Designing an antibody against a UPF0033 domain-containing protein

A surface that mixes oily side chains with charged ones asks two things of a binder: cover the first kind, and avoid burying the second without a partner. This site, on a UPF0033 domain-containing protein from Actinomycetota, is such a surface. It is mostly helical, with valine, proline, tryptophan and methionine lying among aspartate and arginine residues.

The target sequence is: MTDAPTGREVAVEVDASGMSCPMPVIELAKAVEGVAVGQIVRLLATDPAAKVDVPVWCRMQRQELTGQVERDRVWHFEVRRAH

The starting antibody Fv is: VH: EVQLVESGGGLVQPGGSLRLSCAASGFTSYATNINWVRQAPGKGLEWVGEIASLPFGYTTHYAESVKGRFTISRDDSKNSLYLQMNSLKTEDTAVYYCARFNLIFAELYNDEDGMDPWGQGTTVTVSS VL: DIVMTQTPLSLSVTPGQPASISCKSSQSVVFFNGINLLNWVLQKPGQSPQRLIYEASNRDSGVPDRFSGSGSGTDFTLKISRVEAEDVGVYYCMQNLSDPTFGQGTKLEIK

Predicted structure:
């Protein structure tokens, strides 16, 4: 059974677990360049600095942070490419 | 110490071009965006645009009033930023400042405490 | 663009008396982490602008403690508890949540 595209499905998941700042943001940037406008990248990170760095990156690049949640000490960020 | 110094202002005719420079010192490679802000005679402050640092891919953003006419660039090997202004109009007459508007990035929390420097400004006059 | 509206646009204050400047934004300037991305900038006569307050309430280094910023969301205030002659100039609020925008400025004079 196939669902209609919603524009909120994750297009790419990037595992930056174990990476130290600024590497999670660098990996996020690469992944966002690789998806179409409107698509969502999920970034996994374990460095606590990512909780600050990802929102700052989104503001600086005018991308949309659509959510963040922690599961088992891994932060999950969802970022929509806005342009 | 973090410092910004603008140069390159002058008198130019409408339709002309001018390149401003901003010499930056004391910034780290993770420094946030550097901005250009202008102030027309007797008027308030107006943001012109910004350029991001290396981790953000050197991307640029512009105010609608200058989009397509102005280009911001940087050369980190010279610690310099530039504002290329083309198709100048009389309403572009202003003092132009470069400035940093700090958003705290985790690795830079303590390096630039108390500092969002503005340069001294450089004057651009667009007149027949 | 987020519109920043300052009131009053002009103040004339007797030295030693308090002053208060209001800044209202057309939409929230609260960042994802709850921080208000609202700065206060002073331009003294003949000088370039300088930041006084960042994140709505934090004084920059070297700014006297008679300056205080408060507010959140869309409503912000800069207070000077006792105005001194050196405080003369134009005060701007500025948001940095999106493309930066400034208020119209408030000119502070000594009477």
């Amino acid at each position: 059974m196939t669902d209609a595209p919603t524009g909120r499905e994750v297009a790419v998941e990037v595992d930056a677990s174990g990476m130290s700042c600024p590497m999670p943001v660098i990996e996020l940037a690469k992944a966002v360049e690789g998806v179409a406008v409107g698509q969502i990248v999920r970034l996994l990170a374990t460095d606590p600095a990512a909780k600050v760095d990802v929102p700052v990156w989104c503001r600086m690049q005018r991308q949309e942070l659509t959510g963040q949640v922690e599961r088992d000490r891994v932060w999950h960020f969802e970022v929509r490419r806005a342009h | 110490e973090v410092q910004l110094v603008e140069s390159g202002g002058g008198l130019v005719q409408p339709g002309g071009s001018l390149r401003l420079s901003c010499a930056a010192s004391g910034f780290t490679s993770y420094a946030t965006n550097i901005n250009w802000v202008r102030q027309a005679p007797g008027k308030g402050l107006e943001w012109v645009g910004e350029i991001a640092s290396l981790p953000f891919g050197y991307t640029t953003h512009y105010a609608e009033s200058v989009k397509g006419r102005f280009t911001i660039s940087r050369d980190d090997s010279k610690n310099s930023l530039y504002l290329q202004m083309n198709s100048l109009k009389t309403e572009d007459t202003a003092v132009y400042y470069c400035a940093r508007f700090n958003l705290i990035f985790a690795e830079l929390y303590n390096d630039e405490d108390g500092m969002d420097p503005w340069g001294q400004g450089t004057t651009v006059t667009v007149s027949s | 663009d987020i519109v920043m509206t300052q009131t009053p646009l002009s103040l004339s204050v007797t030295p030693g008396q308090p002053a208060s400047i209001s800044c209202k934004s057309s939409q929230s300037v609260v960042f994802f982490n709850g921080i208000n991305l609202l700065n206060w900038v002073l331009q003294k006569p003949g000088q370039s602008p300088q930041r006084l307050i960042y994140e709505a309430s934090n004084r920059d280094s070297g700014v006297p403690d008679r300056f205080s910023g408060s507010g959140s969301g869309t409503d912000f205030t800069l207070k000077i508890s006792r105005v001194e002659a050196e405080d003369v100039g134009v005060y701007y609020c500025m948001q940095n949540l999106s493309d930066p925008t400034f208020g119209q400025g408030t000119k502070l004079e000594i009477k």

Nothing here is measured in a lab; every structure and outcome is a computed prediction. Residues prefixed H: and L: belong to the antibody's heavy and light chains, and those without a prefix belong to the target. Numbering runs sequentially along each chain, with no antibody numbering scheme. Each design adds one mutation to the incumbent, the best design so far, and is compared with it.

In CDR-L3, L:Ser98 hydrogen bonds to Arg59 through its backbone. Is serine L:98 to lysine tolerated without loss of predicted affinity? Yes, it is about unchanged, and the starting design remains the incumbent. Lysine keeps the same bond, which needs no particular side chain.

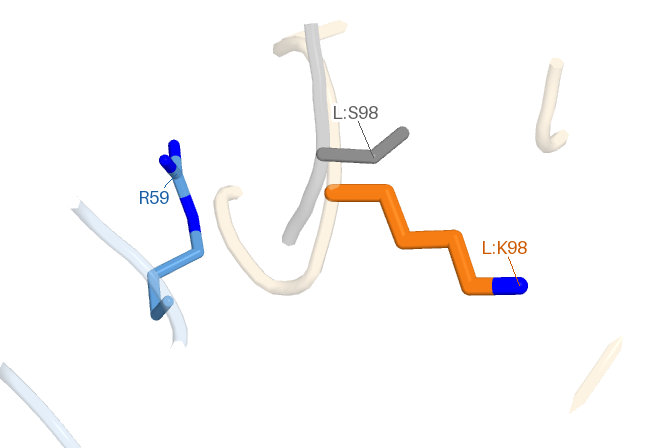
Serine L:98 to lysine beside Arg59, with the old side chain in gray, the new one in orange and the target in blue. These views use one predicted model apiece and draw its polar contacts as dashes; the description keeps to bonds found in a majority of the models.

L:Phe32, in CDR-L1, rests against Pro55 and Leu65. Does phenylalanine L:32 to methionine make a better, worse or equivalent binder in the model? An equivalent one, so it is not kept. Methionine retains Pro55 and trades Leu65 for Val52, plausibly an even exchange of nonpolar contacts.

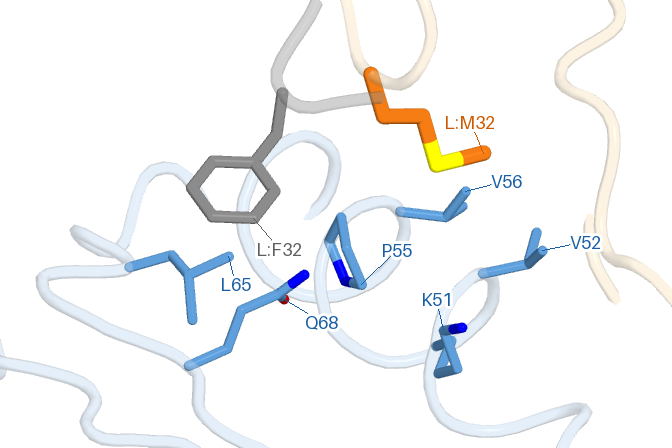
Phenylalanine L:32 to methionine, with Val52, Pro55, Val56 and Leu65.

H:Pro55, in CDR-H2, only grazes Trp57. What is the expected effect of proline H:55 to leucine on binding? Essentially none, and proline stays. Leucine reaches Pro22, but that nonpolar contact apparently adds little.

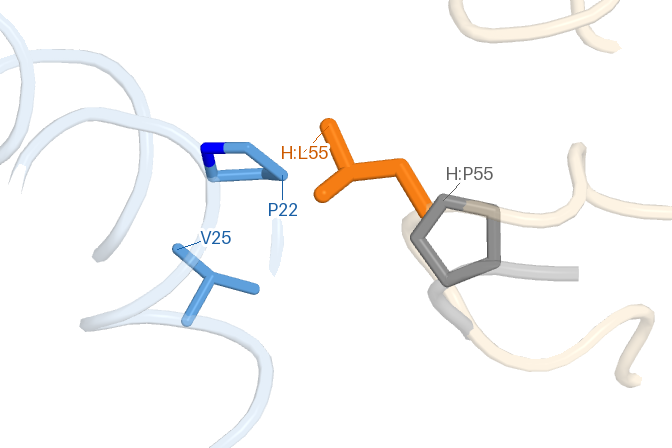
Proline H:55 to leucine, with Pro22 and Val25.

Back in CDR-L1, the ring of L:Phe32 still lies on Pro55 and Leu65. Would phenylalanine L:32 to glutamine compromise the modelled hold on the target? Unlikely; the hold stays about the same, and the incumbent stands. Glutamine keeps only Pro55. Elsewhere, H:Pro55 meets Pro22, H:Phe56 meets Val56, and H:His61 hydrogen bonds to the Met60 backbone. Taken with the methionine result, this suggests that L:32 does not need an aromatic ring.

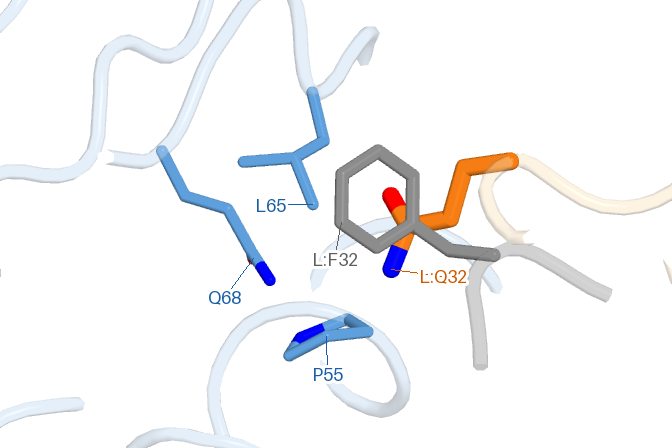
Phenylalanine L:32 to glutamine, with Pro55, Leu65 and Gln68.

L:Leu97, in CDR-L3, also offers its backbone to Arg59. True or false: leucine L:97 to tyrosine would cost some predicted binding? False; binding is retained at about the same level, and leucine stays. The backbone bond survives, while H:Ala106 picks up a contact with Val52 to no evident benefit.

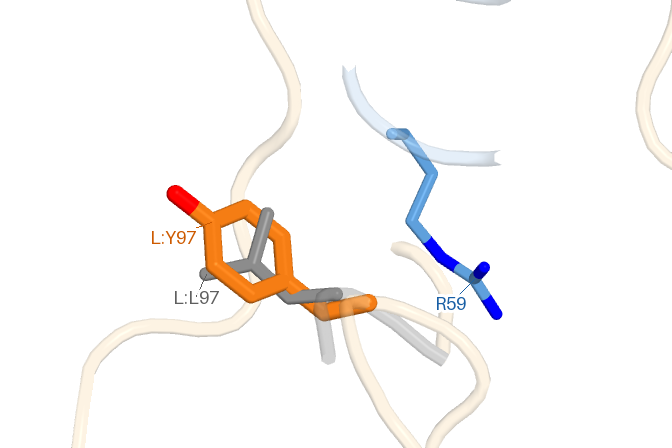
Leucine L:97 to tyrosine beside Arg59.

H:Ile104, in CDR-H3, lightly brushes Val52 and Val56. Can the antibody take isoleucine H:104 to arginine without losing computed affinity? Yes, with little change either way, so the incumbent remains. Arginine finds no lasting contact, and there was probably little to lose.

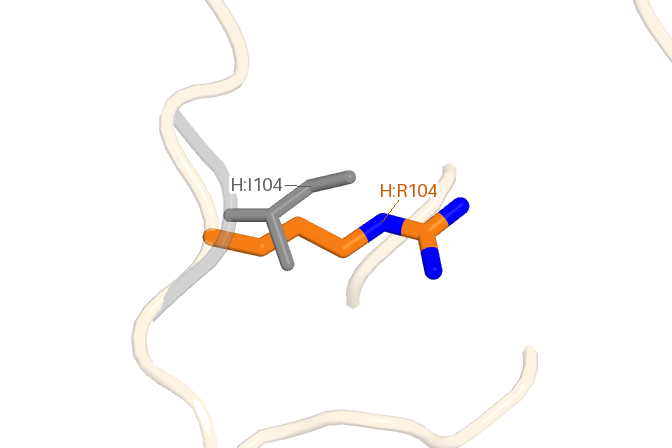
Isoleucine H:104 to arginine, with no target residue near enough to draw.

Further along CDR-H3, H:Glu112 has no stable contact with the target. Is the design with glutamate H:112 to aspartate predicted to be better, worse or equivalent? Equivalent, and it is set aside. Aspartate keeps the charge and likewise has no steady partner on the target.

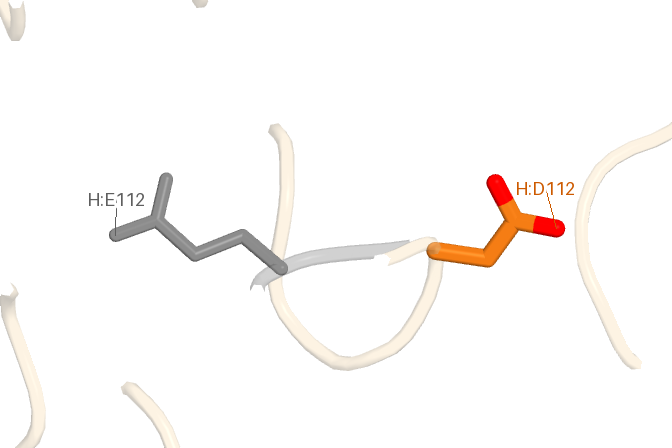
Glutamate H:112 to aspartate, with the old binder laid onto the new pose and no target residue near enough to draw.

H:Phe56, in CDR-H2, lies against Trp57, Met60 and Gln61, and its backbone hydrogen bonds to Gln61. What should we expect of phenylalanine H:56 to leucine? No real effect on binding is predicted, and phenylalanine stays. Leucine gives up packing against Gln61 but keeps Trp57, Met60 and the backbone bond, so a smaller hydrophobic side chain seems to suffice.

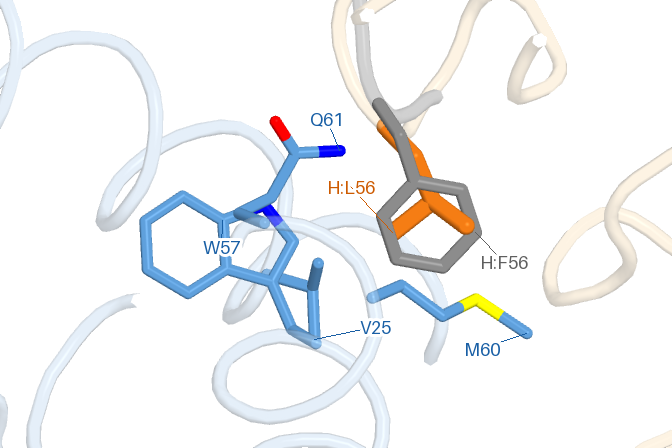
Phenylalanine H:56 to leucine, with Val25, Trp57, Met60 and Gln61.

L:Ser98 holds Arg59 by a main-chain hydrogen bond. Would serine L:98 to glycine loosen the predicted grip? Probably not; the grip is much the same, and serine is retained. The bond persists, while H:Leu108 gains Val52, H:Tyr109 hydrogen bonds to Asp53, and H:Leu103 leaves Met60. With serine, lysine and glycine all comparable, the backbone appears to be what matters at L:98.

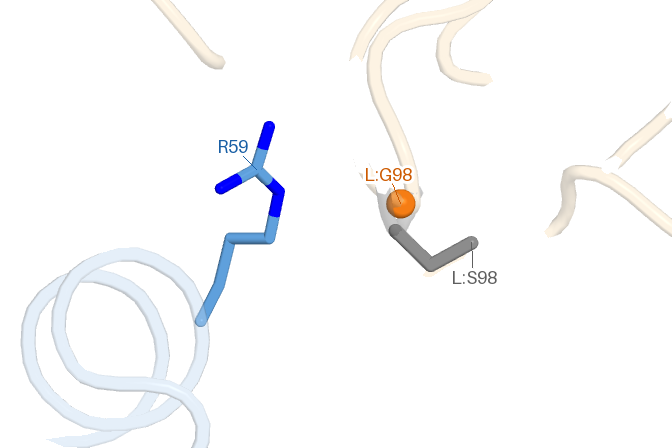
Serine L:98 to glycine beside Arg59.

The incumbent's H:Phe56 covers Trp57, Met60 and Gln61. Is it true that phenylalanine H:56 to lysine would cost binding in the model? True; the predicted loss is large, and the mutation is dropped. The antibody can no longer be placed reliably on the target, so there are no new contacts to read. A likely reason is that lysine brings a charge to a nonpolar patch that phenylalanine and leucine can both cover.

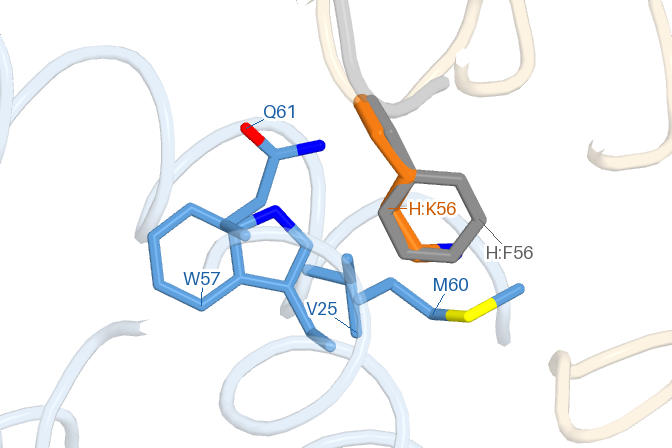
Phenylalanine H:56 to lysine, laid onto the earlier design's pose, with Val25, Trp57, Met60 and Gln61.

Next door, H:Pro55 has only its faint contact with Trp57. Is proline H:55 to arginine tolerated without loss of predicted affinity? Yes, and predicted affinity even improves, making this design the incumbent. Arginine forms a salt bridge with Asp53. H:Phe56 also gains Val56 and H:Leu108 gains Val52, while H:Thr59 loses its hydrogen bond to Gln61. Since leucine brings no gain here, the charge pair is a likelier explanation than the mere removal of proline.

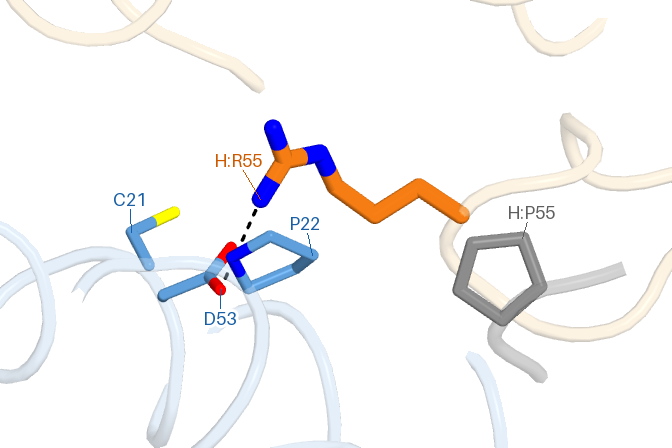
Proline H:55 to arginine, with Cys21, Pro22 and Asp53.

H:Ser29, in CDR-H1, makes no persistent contact with the target. Does serine H:29 to phenylalanine give a better, worse or equivalent predicted binder? A better one, and the mutation joins H:Arg55 in the incumbent. Phenylalanine has no persistent contact either, and H:Leu108 loses Val52. The contacts do not explain this gain.

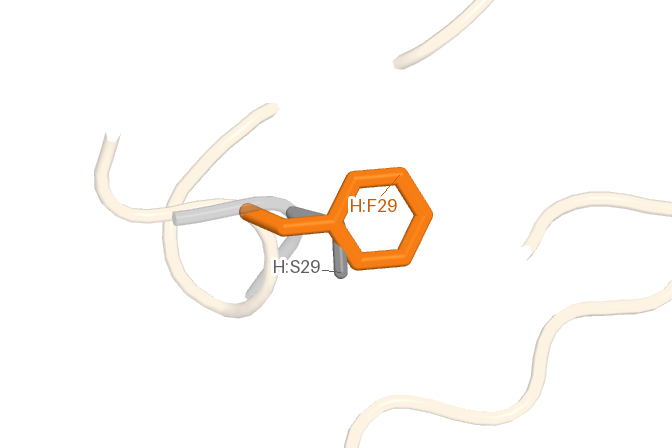
Serine H:29 to phenylalanine, with no target residue near enough to draw.

H:Arg55 now leans on Pro22 as well as pairing with Asp53. What is the expected effect of arginine H:55 to leucine? It is expected to diminish binding, so arginine stays. Leucine only skims Pro22 and Val25, and although H:Leu103 regains Met60, this apparently cannot replace the salt bridge.

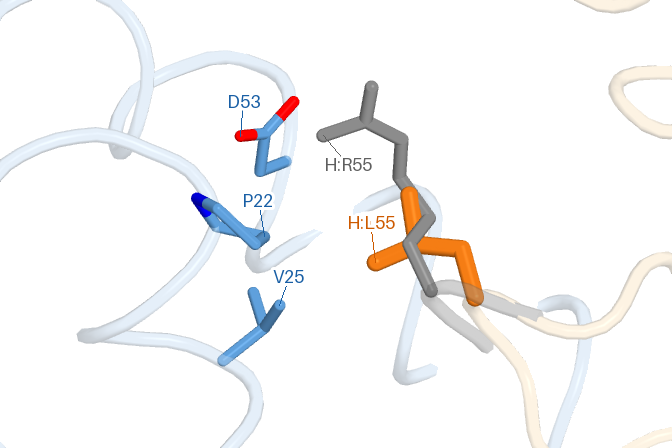
Arginine H:55 to leucine, with Pro22, Val25 and Asp53.

H:Thr59, in CDR-H2, still sits against Gln61 but no longer hydrogen bonds to it. Would threonine H:59 to alanine compromise the hold? Unlikely; the predicted hold tightens, and alanine is carried forward in the new incumbent. It makes only glancing contact with Met60 and Gln61. Perhaps trimming the side chain relieves crowding or removes a poorly satisfied hydroxyl, though the contacts cannot settle this.

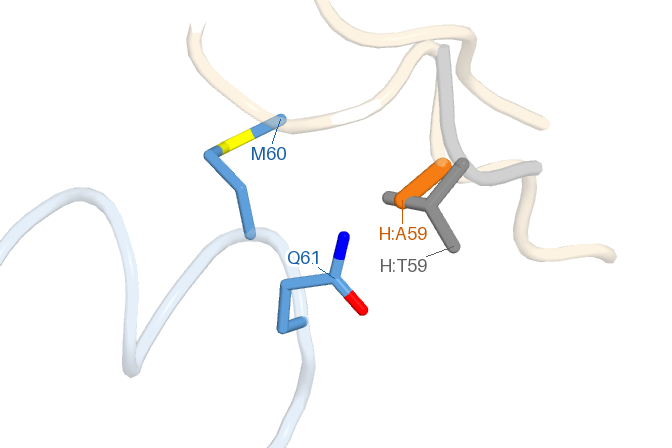
Threonine H:59 to alanine, with Met60 and Gln61.

In this incumbent, H:Ile104 just reaches Val56. True or false: isoleucine H:104 to tyrosine would sacrifice some modelled binding? False; it stays about level, and isoleucine remains. Tyrosine settles against Val52, but with arginine also neutral earlier, this position seems to matter little.

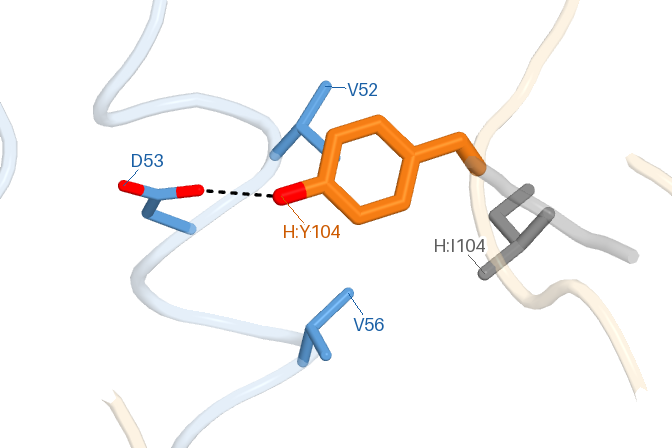
Isoleucine H:104 to tyrosine, with Val52, Asp53 and Val56.

H:Arg55 continues to touch Pro22 and pair with Asp53. Is arginine H:55 to valine tolerated without loss of computed affinity? No, computed affinity falls, and the incumbent stands. Valine keeps the Pro22 contact but cannot pair with Asp53, which again points to the salt bridge as arginine's main contribution.

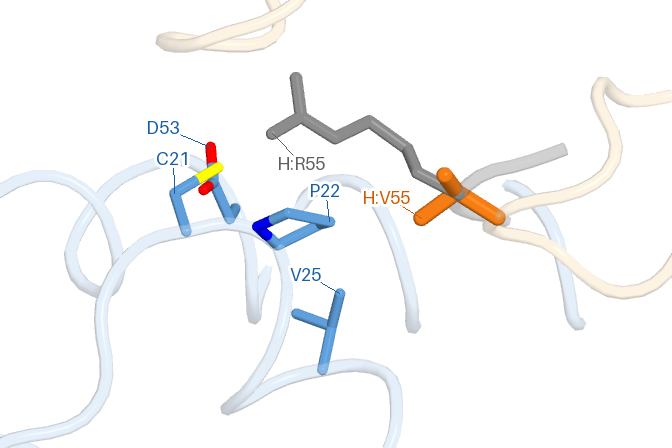
Arginine H:55 to valine, with Cys21, Pro22, Val25 and Asp53.

H:Phe56 now nestles against Val56, Trp57 and Met60, with its backbone bonded to Gln61. Is the binder with phenylalanine H:56 to asparagine better, worse or equivalent? It is predicted to be far worse, and is discarded. No dependable bound arrangement emerges. Asparagine is uncharged and close to leucine in size, so polarity is the probable problem, as it may also be for lysine.

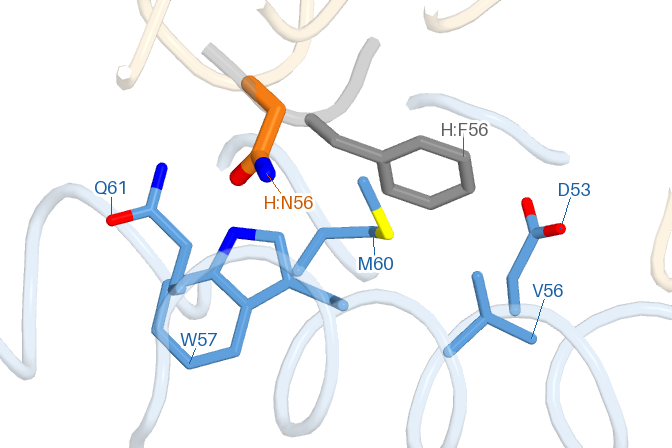
Phenylalanine H:56 to asparagine, laid onto the earlier design's pose, with Val56, Trp57, Met60 and Gln61.

L:Asn96, in CDR-L3, hydrogen bonds to Arg59 through both backbone and side chain. What is asparagine L:96 to leucine expected to do to binding? Very little, and the incumbent is unchanged. Leucine keeps only the backbone bond, suggesting that the side-chain bond is dispensable.

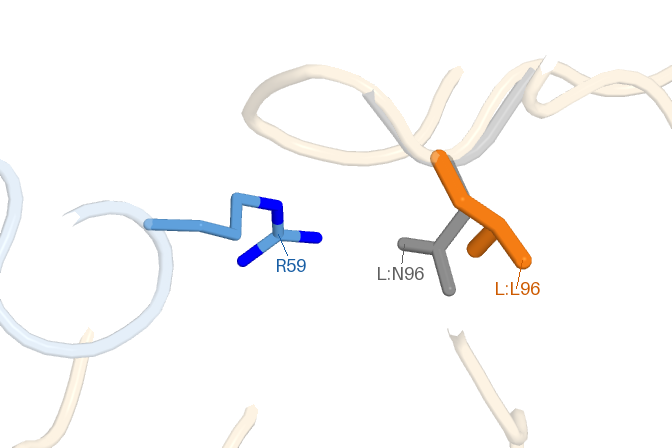
Asparagine L:96 to leucine beside Arg59.

The best design overall carries proline H:55 to arginine, serine H:29 to phenylalanine and threonine H:59 to alanine. It ranks far above the start in the predictions, and its interface is modelled with moderate confidence.

Its sequence is: VH: EVQLVESGGGLVQPGGSLRLSCAASGFTFYATNINWVRQAPGKGLEWVGEIASLRFGYATHYAESVKGRFTISRDDSKNSLYLQMNSLKTEDTAVYYCARFNLIFAELYNDEDGMDPWGQGTTVTVSS VL: DIVMTQTPLSLSVTPGQPASISCKSSQSVVFFNGINLLNWVLQKPGQSPQRLIYEASNRDSGVPDRFSGSGSGTDFTLKISRVEAEDVGVYYCMQNLSDPTFGQGTKLEIK

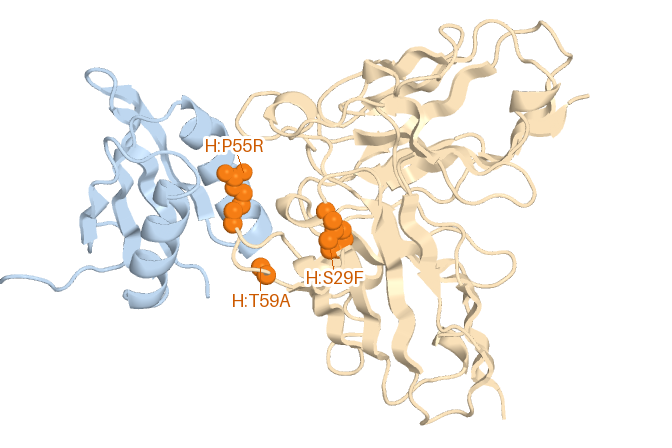
The whole final complex, with the target in pale blue, the binder in pale orange and the side chains that differ from the start as orange spheres.

Against this target, the predictions favor a CDR-H2 that sets a positive charge next to a hydrophobic side chain: arginine at H:55 to pair with Asp53, and phenylalanine at H:56 to cover Val56, Trp57 and Met60. Leucine at H:56 does about as well in the starting design. They also favor a small alanine at H:59 and, for unclear reasons, phenylalanine at H:29.

Around this core, the backbone of L:96 to L:98 holds Arg59 and accepts every side chain tried, while L:32 and H:104 are similarly permissive. In the final model, H:Glu50 pairs with Arg59 and Arg62, L:Asp99 pairs with Arg62, and L:Phe31 covers Pro55, Val56 and Arg59, although no mutation tests these three. What the predictions warn against is trading H:Arg55 for a nonpolar residue and, above all, putting a polar or charged side chain at H:56.